# Substitutions in a nanobody against 3-hydroxybutyryl-CoA dehydratase

The target is 3-hydroxybutyryl-CoA dehydratase from Micrococcaceae: MVMTRTTPSTDEILQIEPAWKDEVHPDWIDVNGHMNIRHYVDLGGHSTDQVCRATGIDDDYRAERRMGVFTAEQHLTYLQEMQLGAPITVHVRTLERSAKVGHMVALIMDRRKDRLACIFETVLVHVNMDTRRGVEFPEDVAAAYDRLVAQDLALNWPAPTCGILGPRAR

The starting binder is a 116-residue nanobody: QLQLVESGGGLVQAGGSMRLSCAASGSISGYAMGWHRQAPGKQRELVAAIYNGATAYDDSVKGRFTISRDNTKNTVYLQMNSLKVEDTAVYYCARLRATDPDTTYWGQGTQVTVSS

Predicted structure:
Amino acid sequence: MVMTRTTPSTDEILQIEPAWKDEVHPDWIDVNGHMNIRHYVDLGGHSTDQVCRATGIDDDYRAERRMGVFTAEQHLTYLQEMQLGAPITVHVRTLERSAKVGHMVALIMDRRKDRLACIFETVLVHVNMDTRRGVEFPEDVAAAYDRLVAQDLALNWPAPTCGILGPRAR
Amino acid sequence: QLQLVESGGGLVQAGGSMRLSCAASGSISGYAMGWHRQAPGKQRELVAAIYNGATAYDDSVKGRFTISRDNTKNTVYLQMNSLKVEDTAVYYCARLRATDPDTTYWGQGTQVTVSS
């Protein structure tokens, strides 16, 4: 059974320091005057990449250790349109992991209206870049990831997940 | 279904120490575990959480309380030092889920009473 969650309030989301800041650029607006939905995907990807970098998965990690993450699954909920020039902040909850898989949700905020615009949920698989197979997070990255999860658990509101994403194994 | 049983509560003088234990009926390895507390007339609040080796604490208890776990015994502990009257509450052990607090497994609670 799939469960849906009430969206968190602005005050709840702002408890989290943003992982990404941006604004709605003219190039993002389609012929109907609305932001093209691919840019919500980009905002979610950029913000979750920043979290991954904070755990040690950065350019040097990819080049030297030959490992990285790639997206296995995503779920997006579009709640509101954002207008040209609106400031954006993206706030990431780091929810859990298995040995090889991370689960995060990015909350994309319209800072002009101060409202949640999009929920971006992602499942990332840690991979060896040479074999292209899933591999366990190294101990140092796993520890950094787990610190983020432990901090995230102090938030007293449920993450607005779709109910069907997440790691399948430990 | 998972059962969680808290023990170790009781009456203690301010400034004292107490250790709570939470025995799980099944494996807790790989799961987030936590201690919440509920004082009379207040909502249940997270006190401490542990995920693998990483820990987090409410500011009111940081430096005084330590959460730990022993996965081989399926047990979670809360060491409480420098206890204050304000720490008086029913303490609950929980297997935590950030996505759905309504599906969090809870213990029955153990009373901690700190006397002045």
């Amino acid at each position: 059974m799939v469960m849906t969650r009430t969206t968190p309030s602005t005050d709840e989301i702002l408890q989290i320091e943003p992982a990404w800041k941006d604004e709605v650029h003219p190039d993002w607006i389609d012929v109907n005057g609305h932001m093209n939905i691919r840019h919500y995907v980009d905002l979610g990807g950029h913000s979750t990449d920043q979290v991954c970098r904070a755990t040690g998965i950065d350019d040097d990690y990819r080049a030297e250790r030959r490992m990285g993450v790639f997206t296995a699954e995503q779920h997006l909920t579009y709640l509101q349109e954002m207008q040209l020039g609106a400031p954006i902040t993206v706030h990431v909850r780091t929810l859990e992991r298995s040995a090889k898989v991370g689960h995060m949700v990015a909350l994309i905020m319209d800072r002009r209206k101060d409202r949640l615009a999009c929920i971006f949920e992602t499942v990332l698989v840690h991979v060896n870049m040479d074999t292209r197979r899933g591999v366990e997070f190294p101990e140092d990255v796993a520890a950094a990831y787990d610190r983020l999860v432990a901090q995230d658990l102090a938030l007293n509101w449920p993450a607005p997940t779709c109910g069907i994403l997440g790691p399948r194994a430990r | 279904q998972l059962q969680l049983v808290e023990s170790g509560g009781g009456l203690v003088q301010a400034g004292g120490s107490m250790r709570l234990s939470c025995a799980a009926s099944g494996s807790i390895s790989g799961y987030a575990m936590g201690w919440h507390r509920q004082a009379p007339g207040k909502q249940r609040e997270l006190v401490a959480a542990i995920y693998n080796g990483a820990t987090a604490y409410d500011d009111s208890v940081k430096g005084r309380f330590t959460i730990s776990r022993d996965n081989t015994k399926n047990t979670v502990y809360l060491q409480m030092n420098s206890l204050k009257v304000e720490d008086t509450a029913v303490y609950y052990c929980a297997r935590l889920r950030a996505t759905d607090p309504d599906t969090t497994y809870w213990g029955q609670g153990t009373q901690v009473t700190v006397s002045s």

The site on the target combines a helix face, from Asp146 to Ala154, with loop segments around Leu95 to Arg97 and Trp157 to Thr161. The nanobody meets the helix mainly with CDR2, its second binding loop, and the stretch beyond it with CDR3. Residues are numbered sequentially along each chain, not by an antibody scheme.

However plausible they look, all structures and binding effects described here are predictions, not measurements. Each mutant is built from and compared with the parent sequence, meaning the best design so far.

## A49L and Y51T

In CDR2, Ala49 rests against target Leu153. Nearby Tyr51 touches target Glu96, Asp146 and Val149 and hydrogen-bonds to the backbone of target Arg97.

Grafting A49L and Y51T onto the parent sequence greatly loosens its predicted grip, and both are discarded. No reliable complex emerges. Leucine may crowd the helix, or threonine may be too short to replace tyrosine.

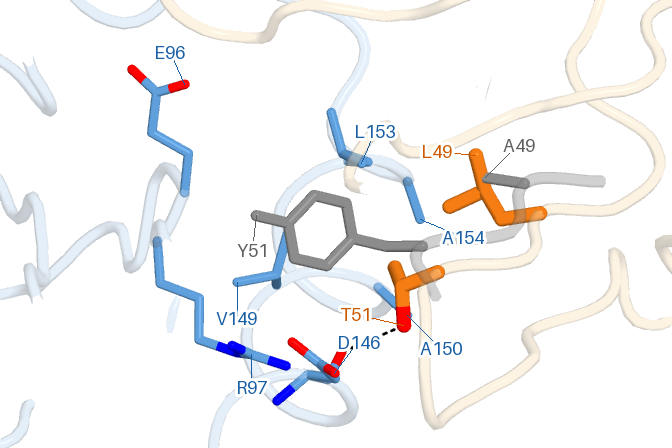
Y51T and A49L near target Glu96, Arg97, Asp146 and Leu153, with old side chains gray, new ones orange and target residues blue. The close-ups each come from a single predicted structure, whose polar contacts are dashed; the text counts only contacts that most of the models share.

## A56F and A98V

Ala56 in CDR2 touches target Ala150, while Ala98 in CDR3 shares a backbone-to-backbone hydrogen bond with target Ala159.

Per the model, binding moves upward after A56F and A98V, and both join the parent sequence. Phe56 covers target Ala150 and Ala154, while binder Leu46 loses its contact with the latter. Val98 keeps the backbone bond. Small alanines leave room on a helix for a larger hydrophobic partner, which may explain the gain, though either substitution could contribute.

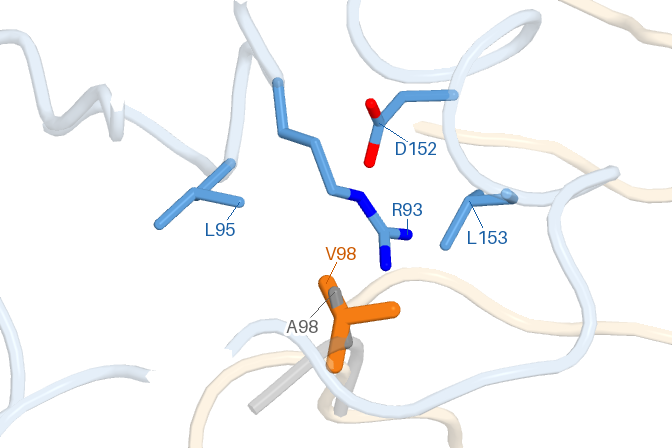
A98V beside target Arg93, Leu95 and Leu153.

## F56A and T99S

Binder Phe56 lies across the two helix alanines. Thr99 in CDR3 touches target Leu95 and Thr161, bonding to the latter through its own backbone.

Set against the parent sequence, the F56A and T99S mutant is predicted to be an inferior binder and is dropped. Ala56 reaches only target Ala150, and binder Leu46 returns to Ala154. Ser99 keeps the backbone bond and trades its packing for a hydrogen bond to target Glu96. Lost nonpolar contact at either position is a likely cost.

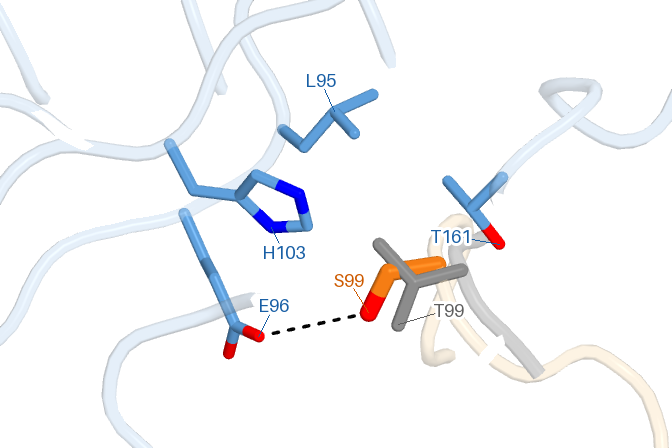
T99S among target Leu95, Glu96 and Thr161.

## L96I and T103S

Both positions lie in CDR3. Leu96 leans on target Leu153, whereas Thr103 has no lasting contact with the target.

The predicted binding verdict for L96I and T103S: improved, so both are carried forward. Ile96 only grazes target Leu153, and Ser103 finds no steady partner. The contacts do not explain the gain.

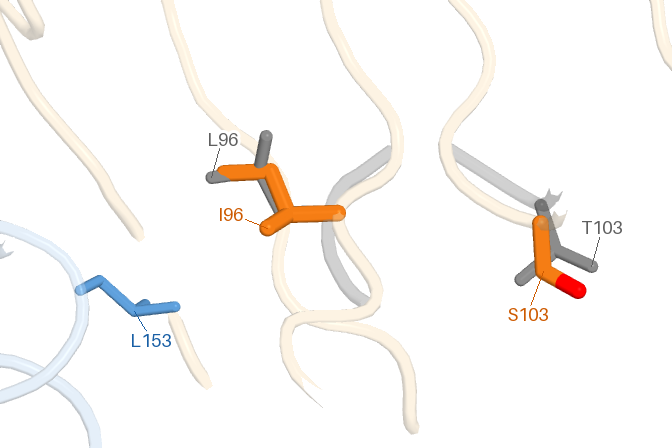
L96I and T103S with target Leu153.

## Y51F and N52S

Binder Tyr51 spans the target's helix and its Glu96 loop. Beside it, Asn52 touches and hydrogen-bonds to target Asp146.

Benchmarked against the parent sequence, the Y51F and N52S mutant ranks far lower for predicted binding and is set aside. Ser52 preserves the Asp146 interactions. Phe51 still meets the helix but loses both target Glu96 and the bond to target Arg97. The missing tyrosine hydroxyl is therefore the likelier cause.

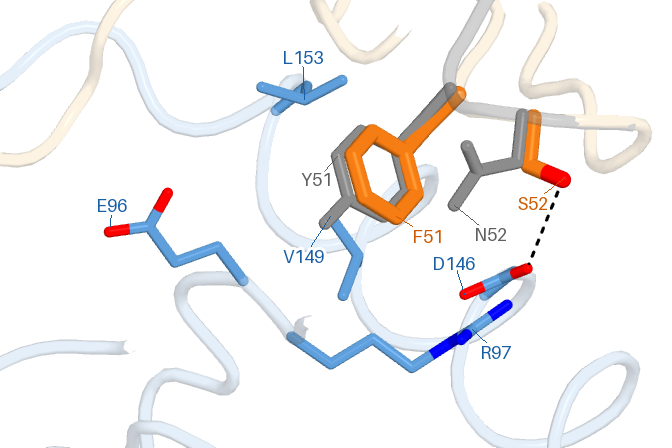
Y51F and N52S facing target Glu96, Arg97, Asp146 and Val149.

## G53E and R97Q

Gly53 in CDR2 makes no persistent target contact. The binder's own Arg97, in CDR3, forms a salt bridge with target Glu96.

Grafting G53E and R97Q onto the parent sequence improves its modelled grip, and both are kept. Neither new residue holds the target steadily. However, Ala32 in CDR1 gains a backbone hydrogen bond to target Glu96, and binder Tyr51 settles against target Arg97, while binder Leu46 leaves Leu153. Removing the salt bridge may free Glu96 for another partner, although an effect of Glu53 cannot be excluded.

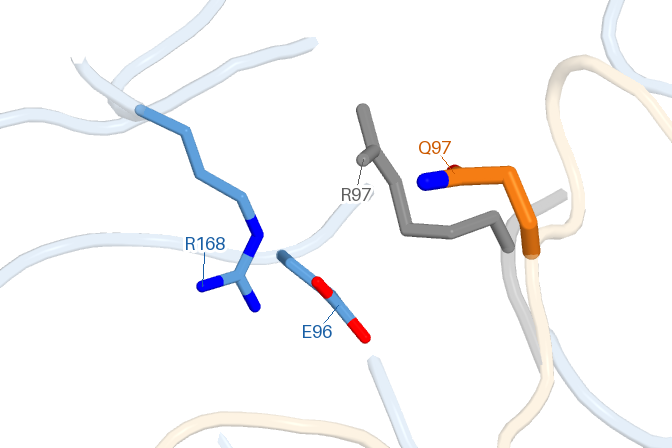
R97Q near target Glu96 and Arg168.

## F56A and V98A

Binder Phe56 covers target Ala150 and Ala154, and binder Val98 bonds to the backbone of target Ala159.

Computed binding moves downward after F56A and V98A, so the parent sequence stands. Ala98 retains its bond, but Ala56 cedes target Ala154 to binder Leu46. Binder Thr99 gains contacts, while Ala32 and Tyr51 lose those they had just acquired. The larger side chains may help seat the whole nanobody.

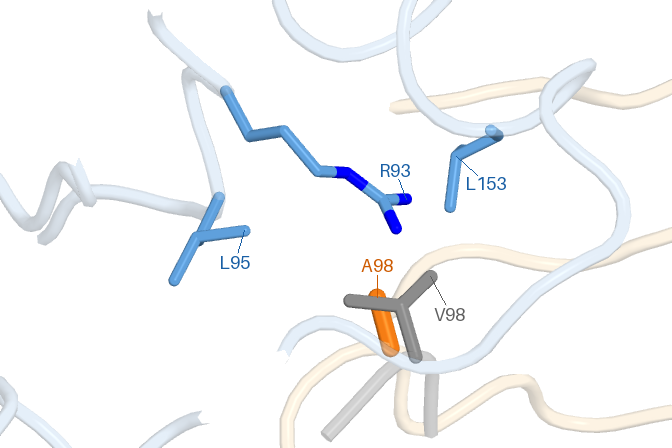
V98A beside target Arg93, Leu95 and Leu153.

## A54R and T99M

Ala54 in CDR2 nestles against target Asp146 and Arg147, and binder Thr99 touches target Thr161.

When the A54R and T99M mutant is set against the parent sequence, its predicted binding is far inferior, and it is rejected. The model cannot place it with confidence. An arginine at position 54 could crowd the helix and repel target Arg147, though methionine may share the blame.

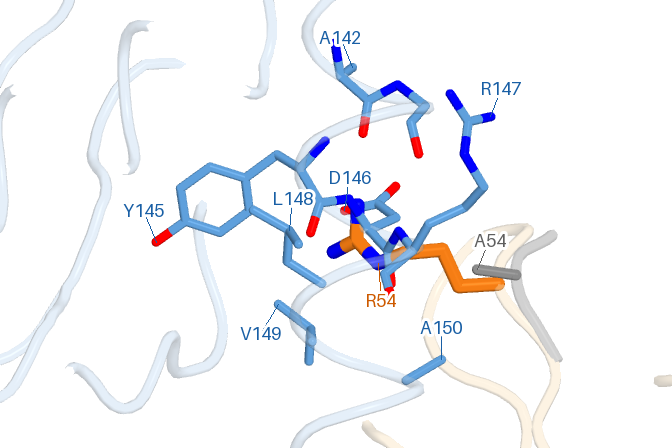
A54R, laid onto the parent's pose, near target Asp146, Arg147 and Ala150.

## Y51R and P101N

Binder Tyr51 touches target Glu96, Arg97, Asp146 and Val149 and bonds to the loop backbone. Pro101 in CDR3 rests on target Pro158.

The predicted binding verdict for Y51R and P101N: about steady, and the parent sequence is retained. The nanobody shifts. Arg51 forms a salt bridge with target Glu96, bonds to the Leu95 backbone and touches Leu153, but approaches the like charge of Arg168. Asn101 hydrogen-bonds to target Thr161, while binder Ala32 and Asn52 lose their hydrogen bonds. Gains and losses appear to cancel.

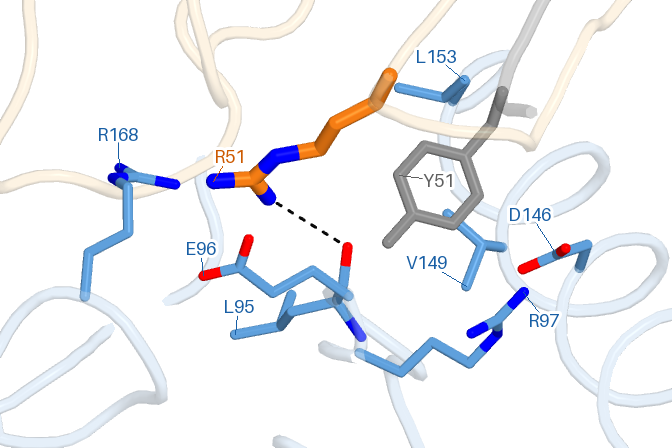
Y51R among target Leu95, Glu96, Leu153 and Arg168.

## Y51Q and T99Q

In the parent sequence, Tyr51 links the target's loop and helix, and Thr99 lies against target Thr161.

Benchmarked against that design, the Y51Q and T99Q mutant ranks far lower in computed binding and is not kept. It has no dependable bound structure. Glutamine can hydrogen-bond but may lack the reach and flat packing surface of tyrosine; the effect at position 99 cannot be separated out.

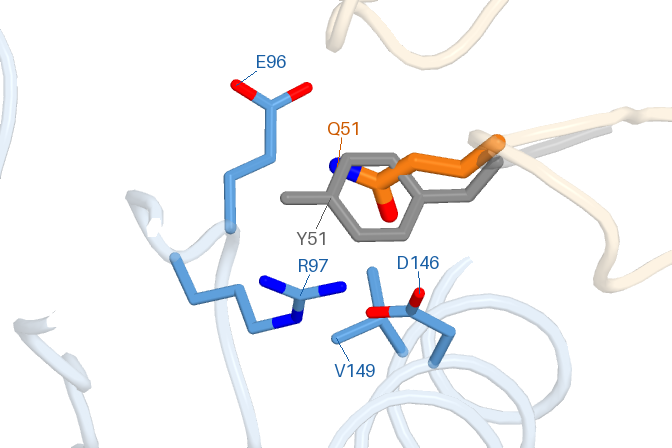
Y51Q, laid onto the parent's pose, with target Glu96, Arg97, Asp146 and Val149.

## G30F and F56L

The backbone of Gly30 in CDR1 hydrogen-bonds to target Arg168. Binder Phe56 sits over target Ala150 and Ala154.

Grafting on G30F and F56L leaves the predicted grip essentially unchanged, and neither is adopted. Phe30 exchanges the hydrogen bond for packing against target Arg97, Ser98 and Ala99. Leu56 touches target Leu153 and Ala154, suggesting that this patch does not require an aromatic ring.

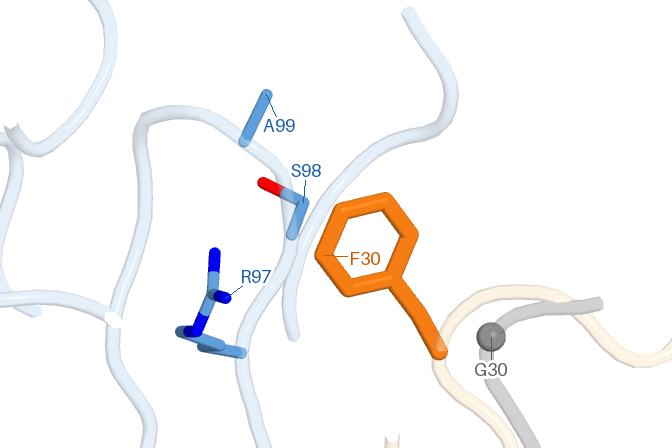
G30F beside target Arg97, Ser98 and Ala99.

## T55L and V98I

Thr55 in CDR2 just brushes target Ala150, and binder Val98 makes its backbone bond with target Ala159.

Per the model, binding falls after T55L and V98I, so both are dropped. Leu55 remains peripheral. Ile98 reaches target Leu95, Glu96 and Leu153 but loses the backbone bond. Binder Ala32 also loses its bond to target Glu96, and binder Ala49 leaves Leu153. Extra bulk at position 98 may push these neighbors out of place.

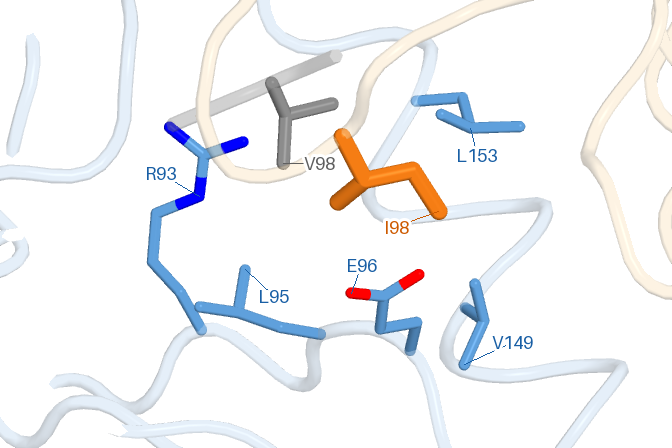
V98I among target Leu95, Glu96 and Leu153.

## V98L and P101R

Binder Val98 and Pro101 engage adjacent target residues, Ala159 and Pro158 respectively.

Set against the parent sequence, the V98L and P101R mutant shows inferior predicted binding and goes no further. Leu98 keeps the backbone bond and adds contact with target Glu96 and Leu153. Arg101 leaves Pro158 for target Met3 and Gly163. The cost could come from crowding at position 98 or from losing proline's packing and rigidity.

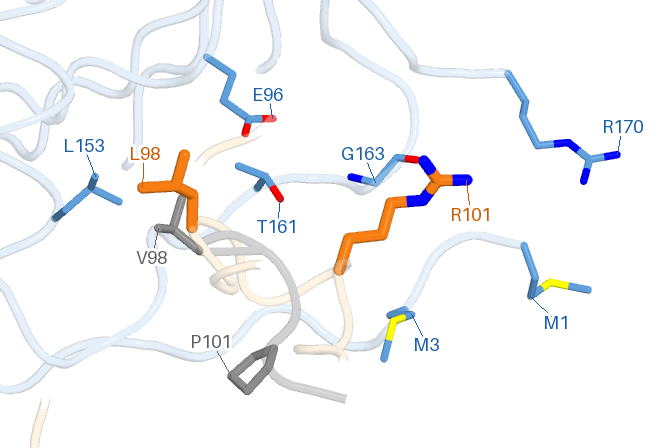
V98L and P101R with target Met3, Glu96, Leu153 and Gly163.

## F56V and Q97R

Binder Phe56 contacts the two helix alanines, while binder Gln97 has no regular partner on the target.

The modelled binding verdict for F56V and Q97R: roughly steady, leaving the parent sequence in place. Val56 touches target Ala150 and Gln151, and the restored arginine only skims target Glu96. Binder Thr99 gains a backbone bond to target Thr161, perhaps offsetting the lost contacts of binder Ala32 with Glu96 and binder Tyr51 with target Arg97.

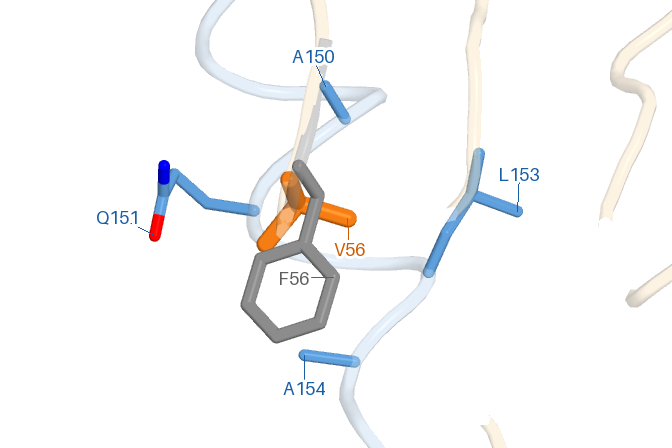
F56V over target Ala150, Gln151 and Ala154.

## Y51R and A54Q

Binder Tyr51 and Ala54 both touch target Asp146, with the tyrosine also reaching the loop and the alanine meeting target Arg147.

Benchmarked against the parent sequence, the Y51R and A54Q mutant ranks far lower for predicted binding and is discarded. No convincing complex is found. Because Y51R is tolerated alongside P101N, suspicion falls on the larger residue at position 54, although Asn101 may compensate for the arginine in that earlier mutant.

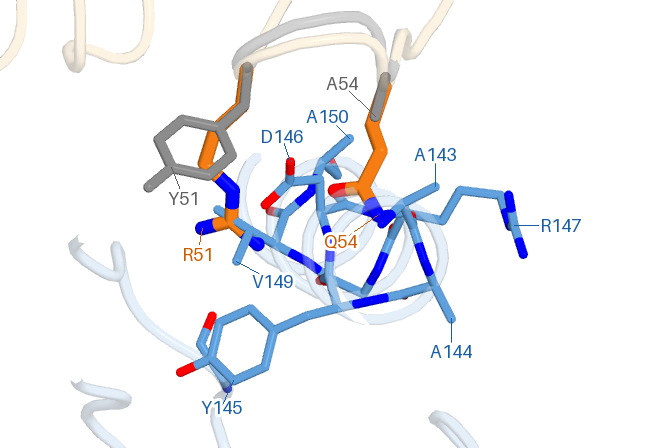
Y51R and A54Q, laid onto the parent's pose, near target Asp146, Arg147 and Val149.

## N52S and F56L

Binder Asn52 hydrogen-bonds to target Asp146, and binder Phe56 rests on target Ala150 and Ala154.

Computed binding moves neither clearly up nor down after N52S and F56L, and the parent sequence stays. Ser52 keeps the bond and Leu56 meets target Leu153 and Ala154, though binder Tyr51 no longer packs against target Arg97. The tolerance of serine here supports the inference that Y51F drives the large loss when paired with N52S.

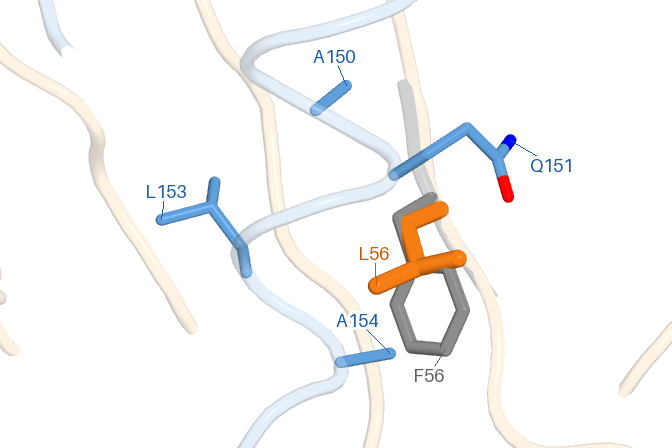
F56L over target Ala150, Leu153 and Ala154.

## The resulting design

The best design carries G53E, A56F, L96I, R97Q, A98V and T103S. It ranks far above the start for predicted binding, and its interface is modelled with confidence.

Its sequence is: QLQLVESGGGLVQAGGSMRLSCAASGSISGYAMGWHRQAPGKQRELVAAIYNEATFYDDSVKGRFTISRDNTKNTVYLQMNSLKVEDTAVYYCARIQVTDPDSTYWGQGTQVTVSS

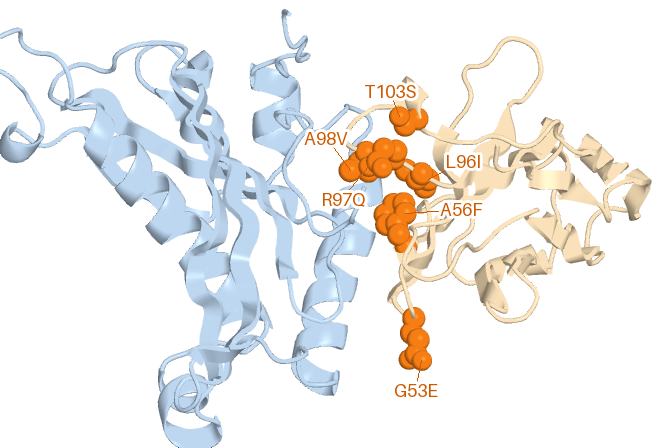
The final complex, with the target pale blue, the binder pale orange and side chains that differ from the start as orange spheres.

## What this target wants from a binder

Since substitutions come in pairs, preferences at single positions are inferences. In CDR2, the predictions favor tyrosine at 51, joining helix packing to a hydrogen bond with the target's loop. They also favor a small hydrogen-bonding residue at 52, asparagine or serine, for target Asp146, and alanines at 49 and 54, close against the helix. Position 56 suits a hydrophobic side chain larger than alanine: phenylalanine, with leucine or valine apparently comparable.

In CDR3, the predictions favor valine at 98, its backbone bonded to target Ala159, with Thr99 against target Thr161 and Pro101 against target Pro158. A salt bridge from binder position 97 appears dispensable, and the CDR1 backbone at Gly30 and Ala32 supplies hydrogen bonds to target Arg168 and Glu96.

They argue against shortening Tyr51 or removing its hydroxyl, enlarging positions 49 or 54, and going beyond valine in size at 98, where added contacts do not bring better predicted binding.